Client: The target is a DUF4326 domain-containing protein from Mycobacteroides abscessus: MSEPKRIQMTRKEPWRHLHPAAIIVARPTKWGNPCRIGSVIHCSSAGKSWTRRMTAEDAVSYFEIDLRNDLLPFRIADVQAELAGHDLACWCRLEDEHGNRVPCHADVLLEIANQSCAAPNPAVR

The starting nanobody, numbered sequentially, is: QVQLVESGGGLVQAGGSLRLSCAASGRTDSTHTMGWFRQAPGKERESVAAIYPFEDYTHYADSVKGRFTISRDNSKNTVYLQMNSLKPEDTAVYYCAAFTLSSAGRRRVYSYWGQGTQVTVSS

Here is the predicted structure of the unmutated complex.
């Protein structure tokens, strides 16, 4: 019996046929990550300023922080009640051109959904 | 290294309005999600509203939708919560919080909280 996994949605492959019980967690569903990869971040430190682009790792970190601090339109309890045991589908690539895993907020959702009842986030209680 | 100072709380009659301010100071690495939270006596702290740093995306608790508006003035590094049509159940200590990412090599996430400002809505 396979563990729940992340599924990449593509128009080229019949992902829905292969994974009929998968739940879409991409925007515009409520599960979507409001943090967009590639958004311009204006940085400043010690009197210097520069810009950089939001990476996949940044977006996932913001998503986890927001979920654990009740800054999303859903809570950890909703993730556990609705997503446990399901494969989760998103547009994010599984791997980049070099075979490295691409982080996705679906990974956070998978982890939280399939653990025991979550310890409350101190900011949410 | 980020300091948050809330202001604008007070006593107001039901149906009234208040505007809370949250001024951020100190060293910031650029962008942060800002949020307002509240805690009434004997209750758990709950989120009220949030604003994202790189899009004007906002989120509101169902109990305040249509009555409260969160906004940001980046030139003043200040976030506001306009509270209209206040109800006695809005009575709470309101906290500002900021969640930021380090721009340095290894990613780090920091959370910062203000001291809170009391809002009391009399019937």
């Amino acid at each position: 019996m396979s563990e729940p996994k992340r599924i990449q949605m593509t128009r080229k492959e019949p992902w829905r046929h292969l994974h009929p019980a998968a739940i879409i967690v991409a925007r515009p569903t409520k599960w979507g990550n409001p943090c967009r990869i590639g958004s311009v971040i204006h940085c400043s430190s010690a009197g210097k300023s520069w810009t950089r682009r939001m990476t996949a790792e940044d977006a996932v970190s913001y998503f986890e922080i927001d979920l654990r601090n009740d800054l999303l339109p859903f809570r950890i309890a909703d993730v556990q009640a609705e997503l446990a045991g399901h494969d989760l589908a998103c547009w994010c690539r599984l791997e980049d051109e070099h075979g490295n895993r691409v982080p996705c907020h679906a990974d956070v959702l998978l982890e939280i959904a399939n653990q025991s009842c979550a310890a409350p986030n101190p900011a949410v209680r | 290294q980020v300091q948050l100072v809330e202001s604008g709380g007070g006593l107001v009659q039901a149906g009234g309005s208040l505007r809370l301010s949250c001024a951020a100071s100190g060293r910031t690495d650029s962008t942060h999600t800002m949020g307002w939270f509240r805690q009434a006596p004997g209750k758990e702290r709950e989120s009220v509203a949030a604003i994202y740093p790189f899009e004007d995306y906002t989120h509101y608790a169902d109990s305040v939708k249509g009555r409260f508006t969160i906004s940001r003035d980046n030139s003043k590094n200040t976030v506001y919560l306009q509270m209209n049509s206040l109800k006695p159940e809005d009575t709470a200590v309101y906290y500002c919080a900021a969640f930021t990412l380090s721009s340095a090599g290894r990613r780090r996430v920091y959370s910062y909280w203000g001291q809170g400002t009391q809002v009391t809505v009399s019937s």

Consultant: Every structure and binding outcome here is a computed prediction rather than a measurement.

Client: What happens with D29T in CDR1, together with S102K, S103G and R107Y in CDR3?

Consultant: This design is predicted to bind much worse. Originally D29 only grazes the target's H42 to S44 strand, R107 grazes target S61, and the two serines make no lasting contact. The variant has no reliable pose, and such light contacts don't explain the loss. The starting design remains the current lead.

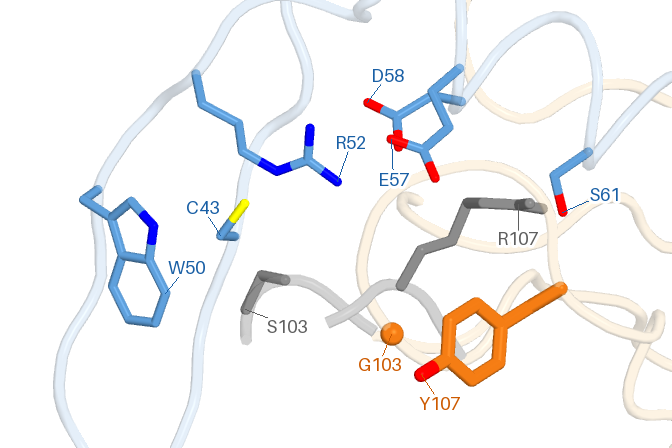
R107Y and S103G near target E57, D58 and S61, with old side chains gray, new ones orange and target residues blue. Each close-up shows one of several predicted models, with close polar atoms joined by dashes; the description keeps to bonds found in a majority of the models.

Client: What about H32W in CDR1 with Y52V in CDR2?

Consultant: The pair is expected to hurt. H32 only brushes target Y62, but Y52 rests against target P34, C35 and D66 and hydrogen-bonds to D66. Valine lacks both the ring and the hydroxyl, a plausible cause, though with no dependable pose the bulky tryptophan could also be responsible.

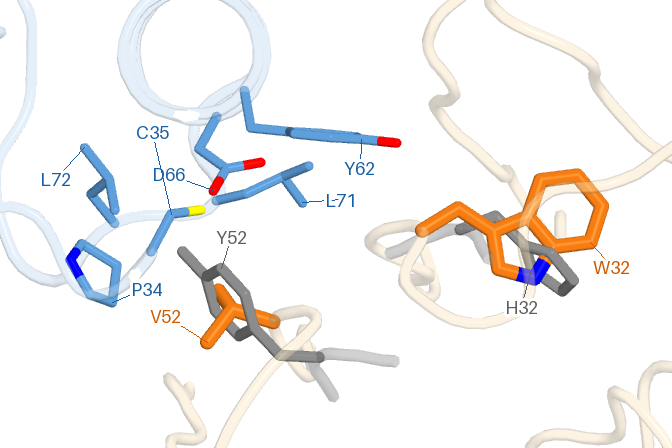
Y52V and H32W with target P34, C35, Y62 and D66.

Client: And S30Q alone, in CDR1?

Consultant: It is predicted to be tolerated, with no real gain. Serine skims target I41, H42 and C43, while glutamine skims target Y62 instead. Neither engages firmly, and the current lead stays.

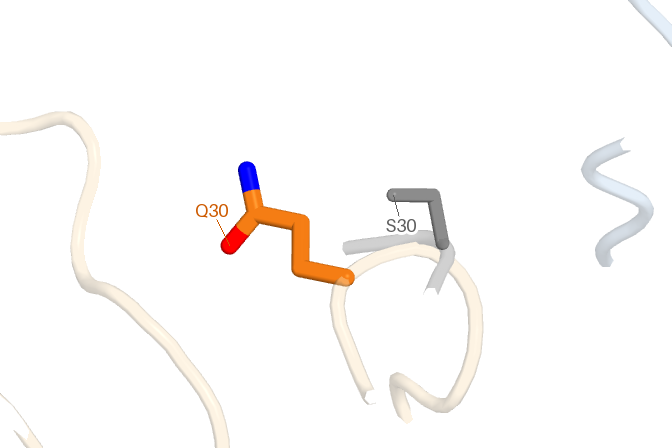
S30Q, with no target residue close enough to be drawn.

Client: Suppose S30K is combined with H59V in CDR2?

Consultant: That is predicted to be damaging. S30 is peripheral here, whereas H59 lies against target L72 and P73 and hydrogen-bonds to the L72 backbone. A valine side chain cannot make that bond, which may matter, but no trustworthy pose emerges to separate its effect from the lysine's.

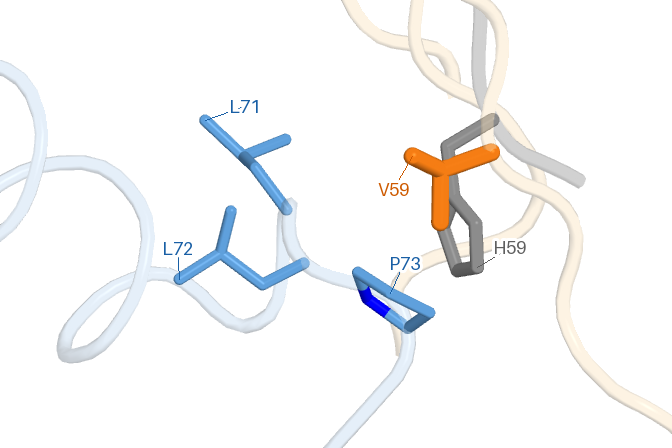
H59V beside target L71, L72 and P73.

Client: How do R27L and D29V in CDR1 fare with A50V and F54L in CDR2?

Consultant: Together they are expected to hurt badly. R27 and D29 sit at the fringe of the target's H42 to S45 strand. A50 contacts target L71, and F54 contacts target S39 and M54. Valine might crowd the first spot and leucine underfill the second, but the variant has no convincing pose to check.

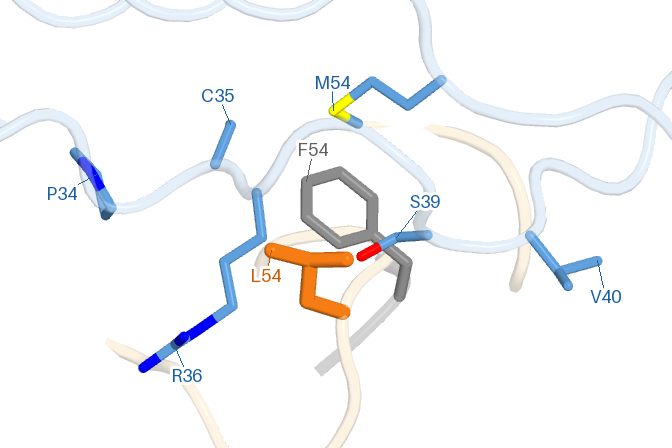
F54L among target R36, S39, V40 and M54.

Client: What does Y57R do in CDR2?

Consultant: It is predicted to bind much better. Tyrosine leans on target P34. Arginine keeps that contact and adds a salt bridge to D66 on the target helix, so the likely benefit is a long, positive side chain reaching an acidic partner.

The pose also shifts. Binder T31, F37 and P53 gain contacts with target C43, N69 and I41, respectively, while Y52 leaves target P34 and H59 leaves target L72. This becomes the current lead.

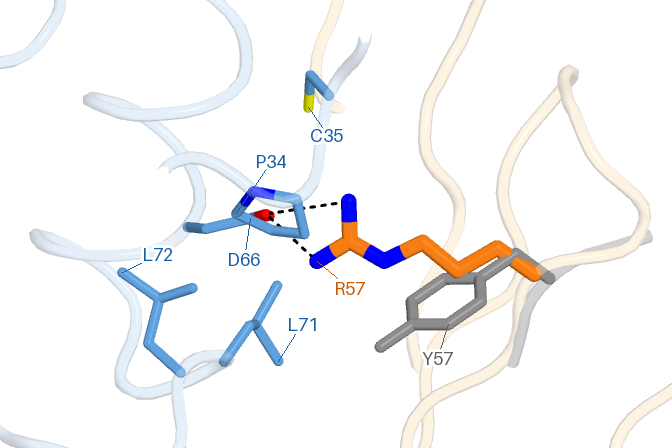
Y57R with target P34, C35 and D66.

Client: From there, what about R57V with L101R, R106Y and R107M in CDR3?

Consultant: The combination is predicted to be highly damaging, and no reliable pose is found. Valine cannot form R57's salt bridge to target D66, and L101R puts a charge where leucine nestles against target S61 and Y62. Either could be costly. R106 and R107 have little or no contact beforehand, though they cannot be cleared.

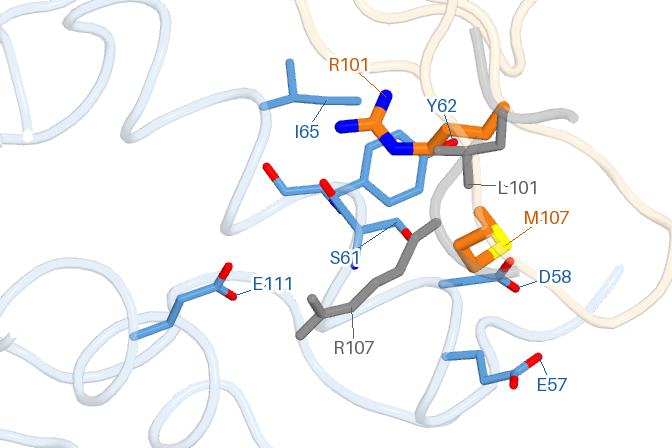
L101R and R107M near target E57, D58, S61 and Y62.

Client: What if the substitutions are T31I in CDR1 and L101I in CDR3?

Consultant: They are expected to help. Position 31 gives up its contact with target C43, while position 101 moves from target S61 and Y62 to S61, E64 and I65. In the shifted pose, binder H32 meets target Y62 and I65, and binder Y52 also meets Y62. A better hydrophobic fit along the helix may explain the gain, though neither substitution is isolated. Both enter the current lead.

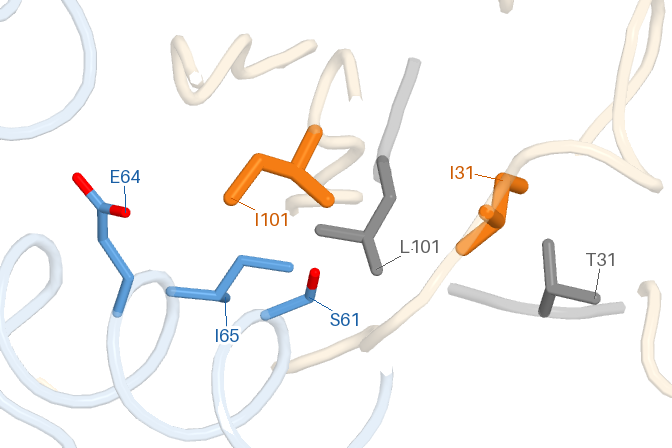
L101I and T31I, with target S61, E64 and I65.

Client: How about Y52L in CDR2 with S103K in CDR3?

Consultant: Predicted binding is much worse, with no credible pose. Y52 sits against target Y62 and D66 and hydrogen-bonds to D66, a bond leucine cannot supply. S103 merely brushes target E57, so losing the tyrosine is the likelier cause.

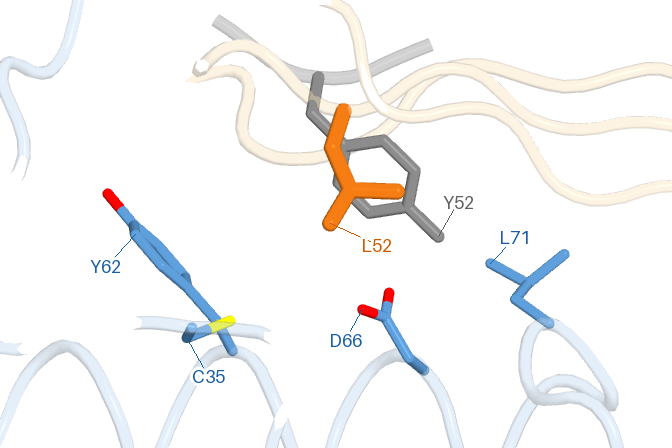
Y52L with target C35, Y62, D66 and L71.

Client: And Y52N, paired with R108K in CDR3?

Consultant: This too is expected to hurt badly. Asparagine is polar but short, and only grazes target L71 where tyrosine engaged Y62 and D66. Position 108 trades a faint contact with target N121 for one with S61.

The binder repositions, gaining hydrogen bonds from T28 to the target S44 backbone and from H32 to target D66. It loses others, including framework S47's bond to the target D70 backbone. Polarity alone seems not to replace tyrosine's reach, although R108K may contribute.

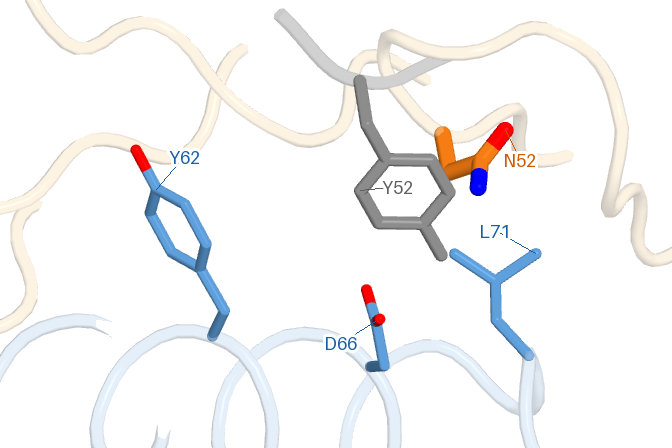
Y52N beside target Y62, D66 and L71.

Client: What is the effect of P53I in CDR2?

Consultant: On its own, it is predicted to be very damaging. Proline fits against target I41 and Y62, and its backbone hydrogen-bonds to that of target H42. Isoleucine only skims target S44. The pose changes, and despite new contacts elsewhere, binder S47, A50 and Y52 lose contacts with target D70, L71 and Y62, respectively. Perhaps a side chain branched so near the backbone disrupts pairing with the strand.

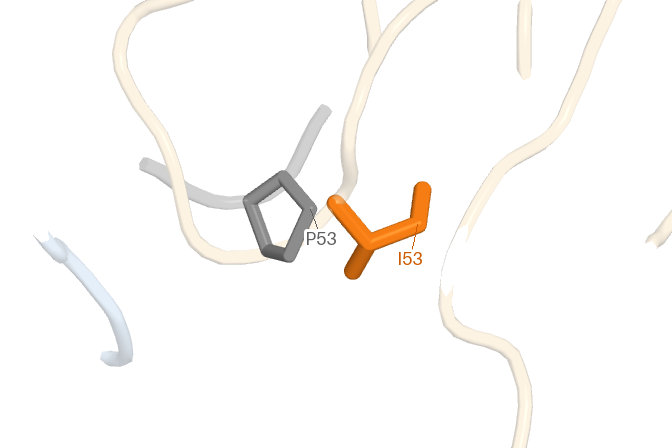
P53I, with no target residue near enough to be shown.

Client: What about D29G in CDR1, Y52H and F54L in CDR2, and S111T in CDR3?

Consultant: That design is predicted to bind far worse and has no dependable pose. D29 and S111 make only glancing contacts. F54, however, fills a largely hydrophobic patch of target C35, I41, M54 and Y62, and Y52 bonds to target D66. Shrinking both aromatic residues plausibly loosens CDR2, but the blame cannot be divided.

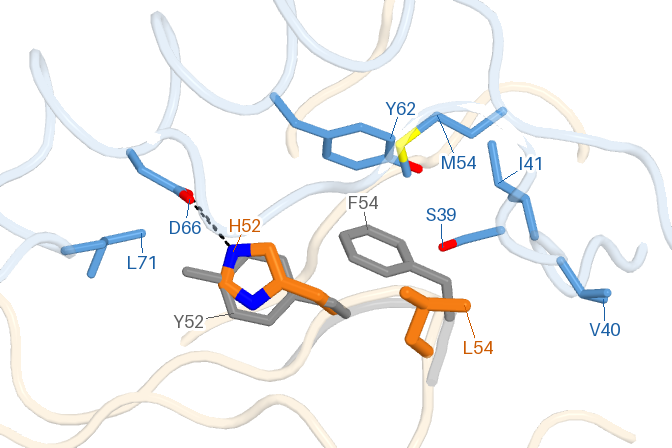
F54L and Y52H with target I41, M54, Y62 and D66.

Client: How do T100S and V109I do in CDR3?

Consultant: They are predicted to be tolerated, leaving things about level. Position 100 brushes target I65 either way, and isoleucine touches the same target E64, I65 and R68 as valine. Binder F37 loses its contact with target N69. These conservative changes appear to add little, so the current lead is unchanged.

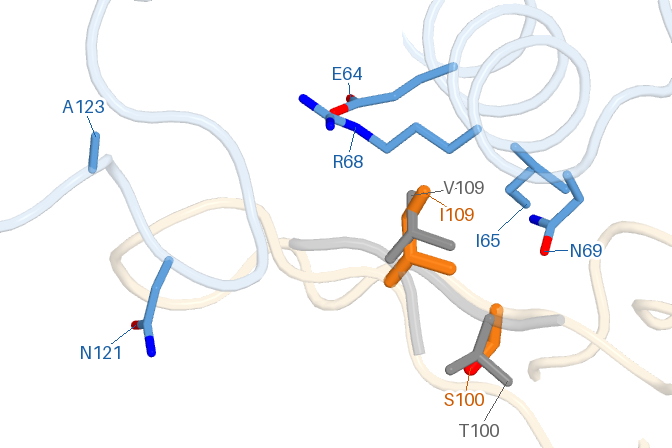
V109I and T100S near target E64, I65 and R68.

Client: And those two combined with I31D and T33I in CDR1?

Consultant: This set is predicted to be advantageous. D31 contacts target C43, where isoleucine had no stable partner. I33 settles against target Y62, which threonine only grazed. I109 now touches target S61, E64 and I65, while S100 stays marginal.

As the pose shifts, binder D29 hydrogen-bonds to target S45 and binder S30 pairs backbones with target S44. H32 and Y52 leave target Y62, and H32 also leaves I65. Since the CDR3 pair alone changes little, the CDR1 pair probably drives the gain, perhaps by seating that loop along the strand. All four join the current lead.

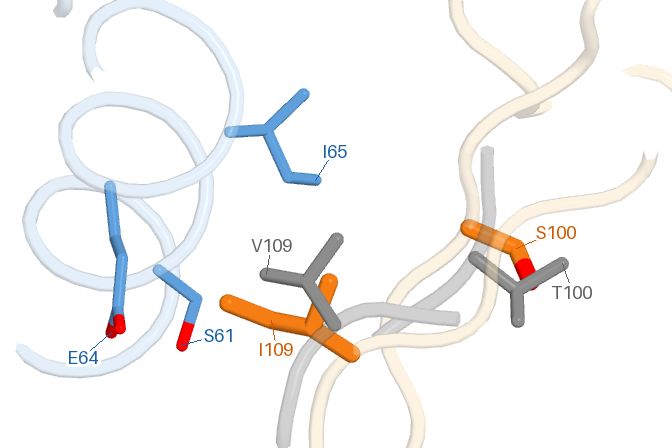
V109I and T100S with target S61, E64 and I65.

Client: What happens with P53H in CDR2?

Consultant: Predicted binding is about the same. Histidine keeps the backbone bond to target H42 and exchanges proline's contact with target I41 for packing and a hydrogen bond with Y62. Binder D29 also gains packing against target S45. The contrast with isoleucine suggests that preserving the backbone pairing matters more than proline itself, though the two start from different leads. The current lead stays.

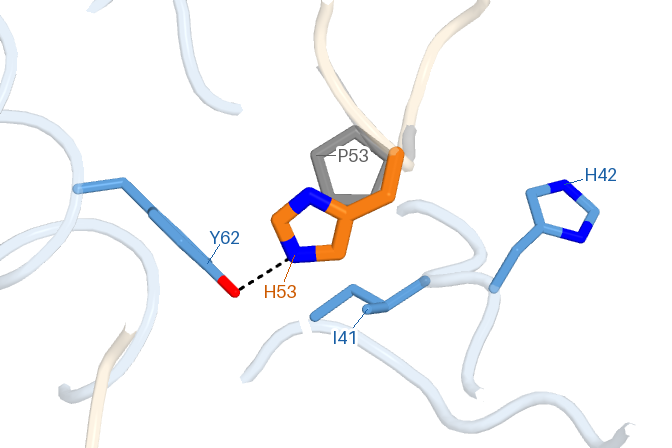
P53H with target I41, H42 and Y62.

Client: And S30Y in CDR1 with S100K in CDR3?

Consultant: The pair is expected neither to help nor to hurt. Tyrosine still lies against target S44 but loses serine's hydrogen bonds to it, and lysine merely brushes target I65, as serine does. The contacts don't explain why losing those bonds costs so little. Neither substitution is kept.

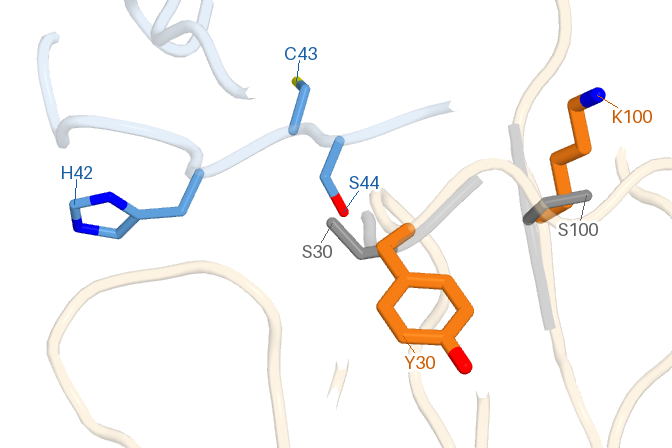
S30Y and S100K, with target H42, C43 and S44.

Client: Which design is best overall?

Consultant: The current lead, carrying T31D, T33I, Y57R, T100S, L101I and V109I. It is predicted to bind much better than the starting nanobody, with a confidently modelled interface: QVQLVESGGGLVQAGGSLRLSCAASGRTDSDHIMGWFRQAPGKERESVAAIYPFEDRTHYADSVKGRFTISRDNSKNTVYLQMNSLKPEDTAVYYCAAFSISSAGRRRIYSYWGQGTQVTVSS

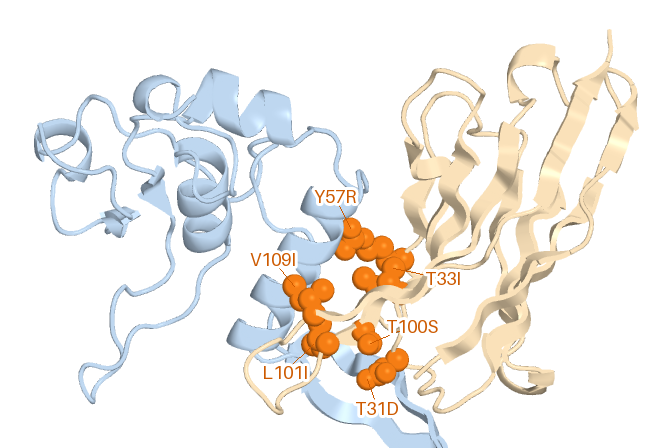
The whole final complex, with the target pale blue, the binder pale orange and side chains differing from the start as orange spheres.

Client: So what does this target want from a binder?

Consultant: The predictions favor a CDR2 anchored on target D66, with arginine at 57 for the salt bridge and tyrosine at 52 for the hydrogen bond. Y57R is the clearest single gain. They also favor phenylalanine at 54 in the hydrophobic patch, and proline or histidine at 53, paired with the target H42 backbone.

Along the target helix, the preferred design places hydrophobic I33, F99, I101 and I109 against the stretch from D58 to N69, with R108 forming a salt bridge to D58. Its D29, S30 and D31 offer small polar residues to the target's C43 to S45 strand, while F37, S47, A50 and H59 cover the target's D70 and L71 loop. Binder positions 30 and 100 appear fairly permissive.

The predictions argue against isoleucine at 53. They also discourage smaller residues at 52 or 54, valine at 57 and arginine at 101, though those appear only alongside other substitutions, so their individual costs remain an inference.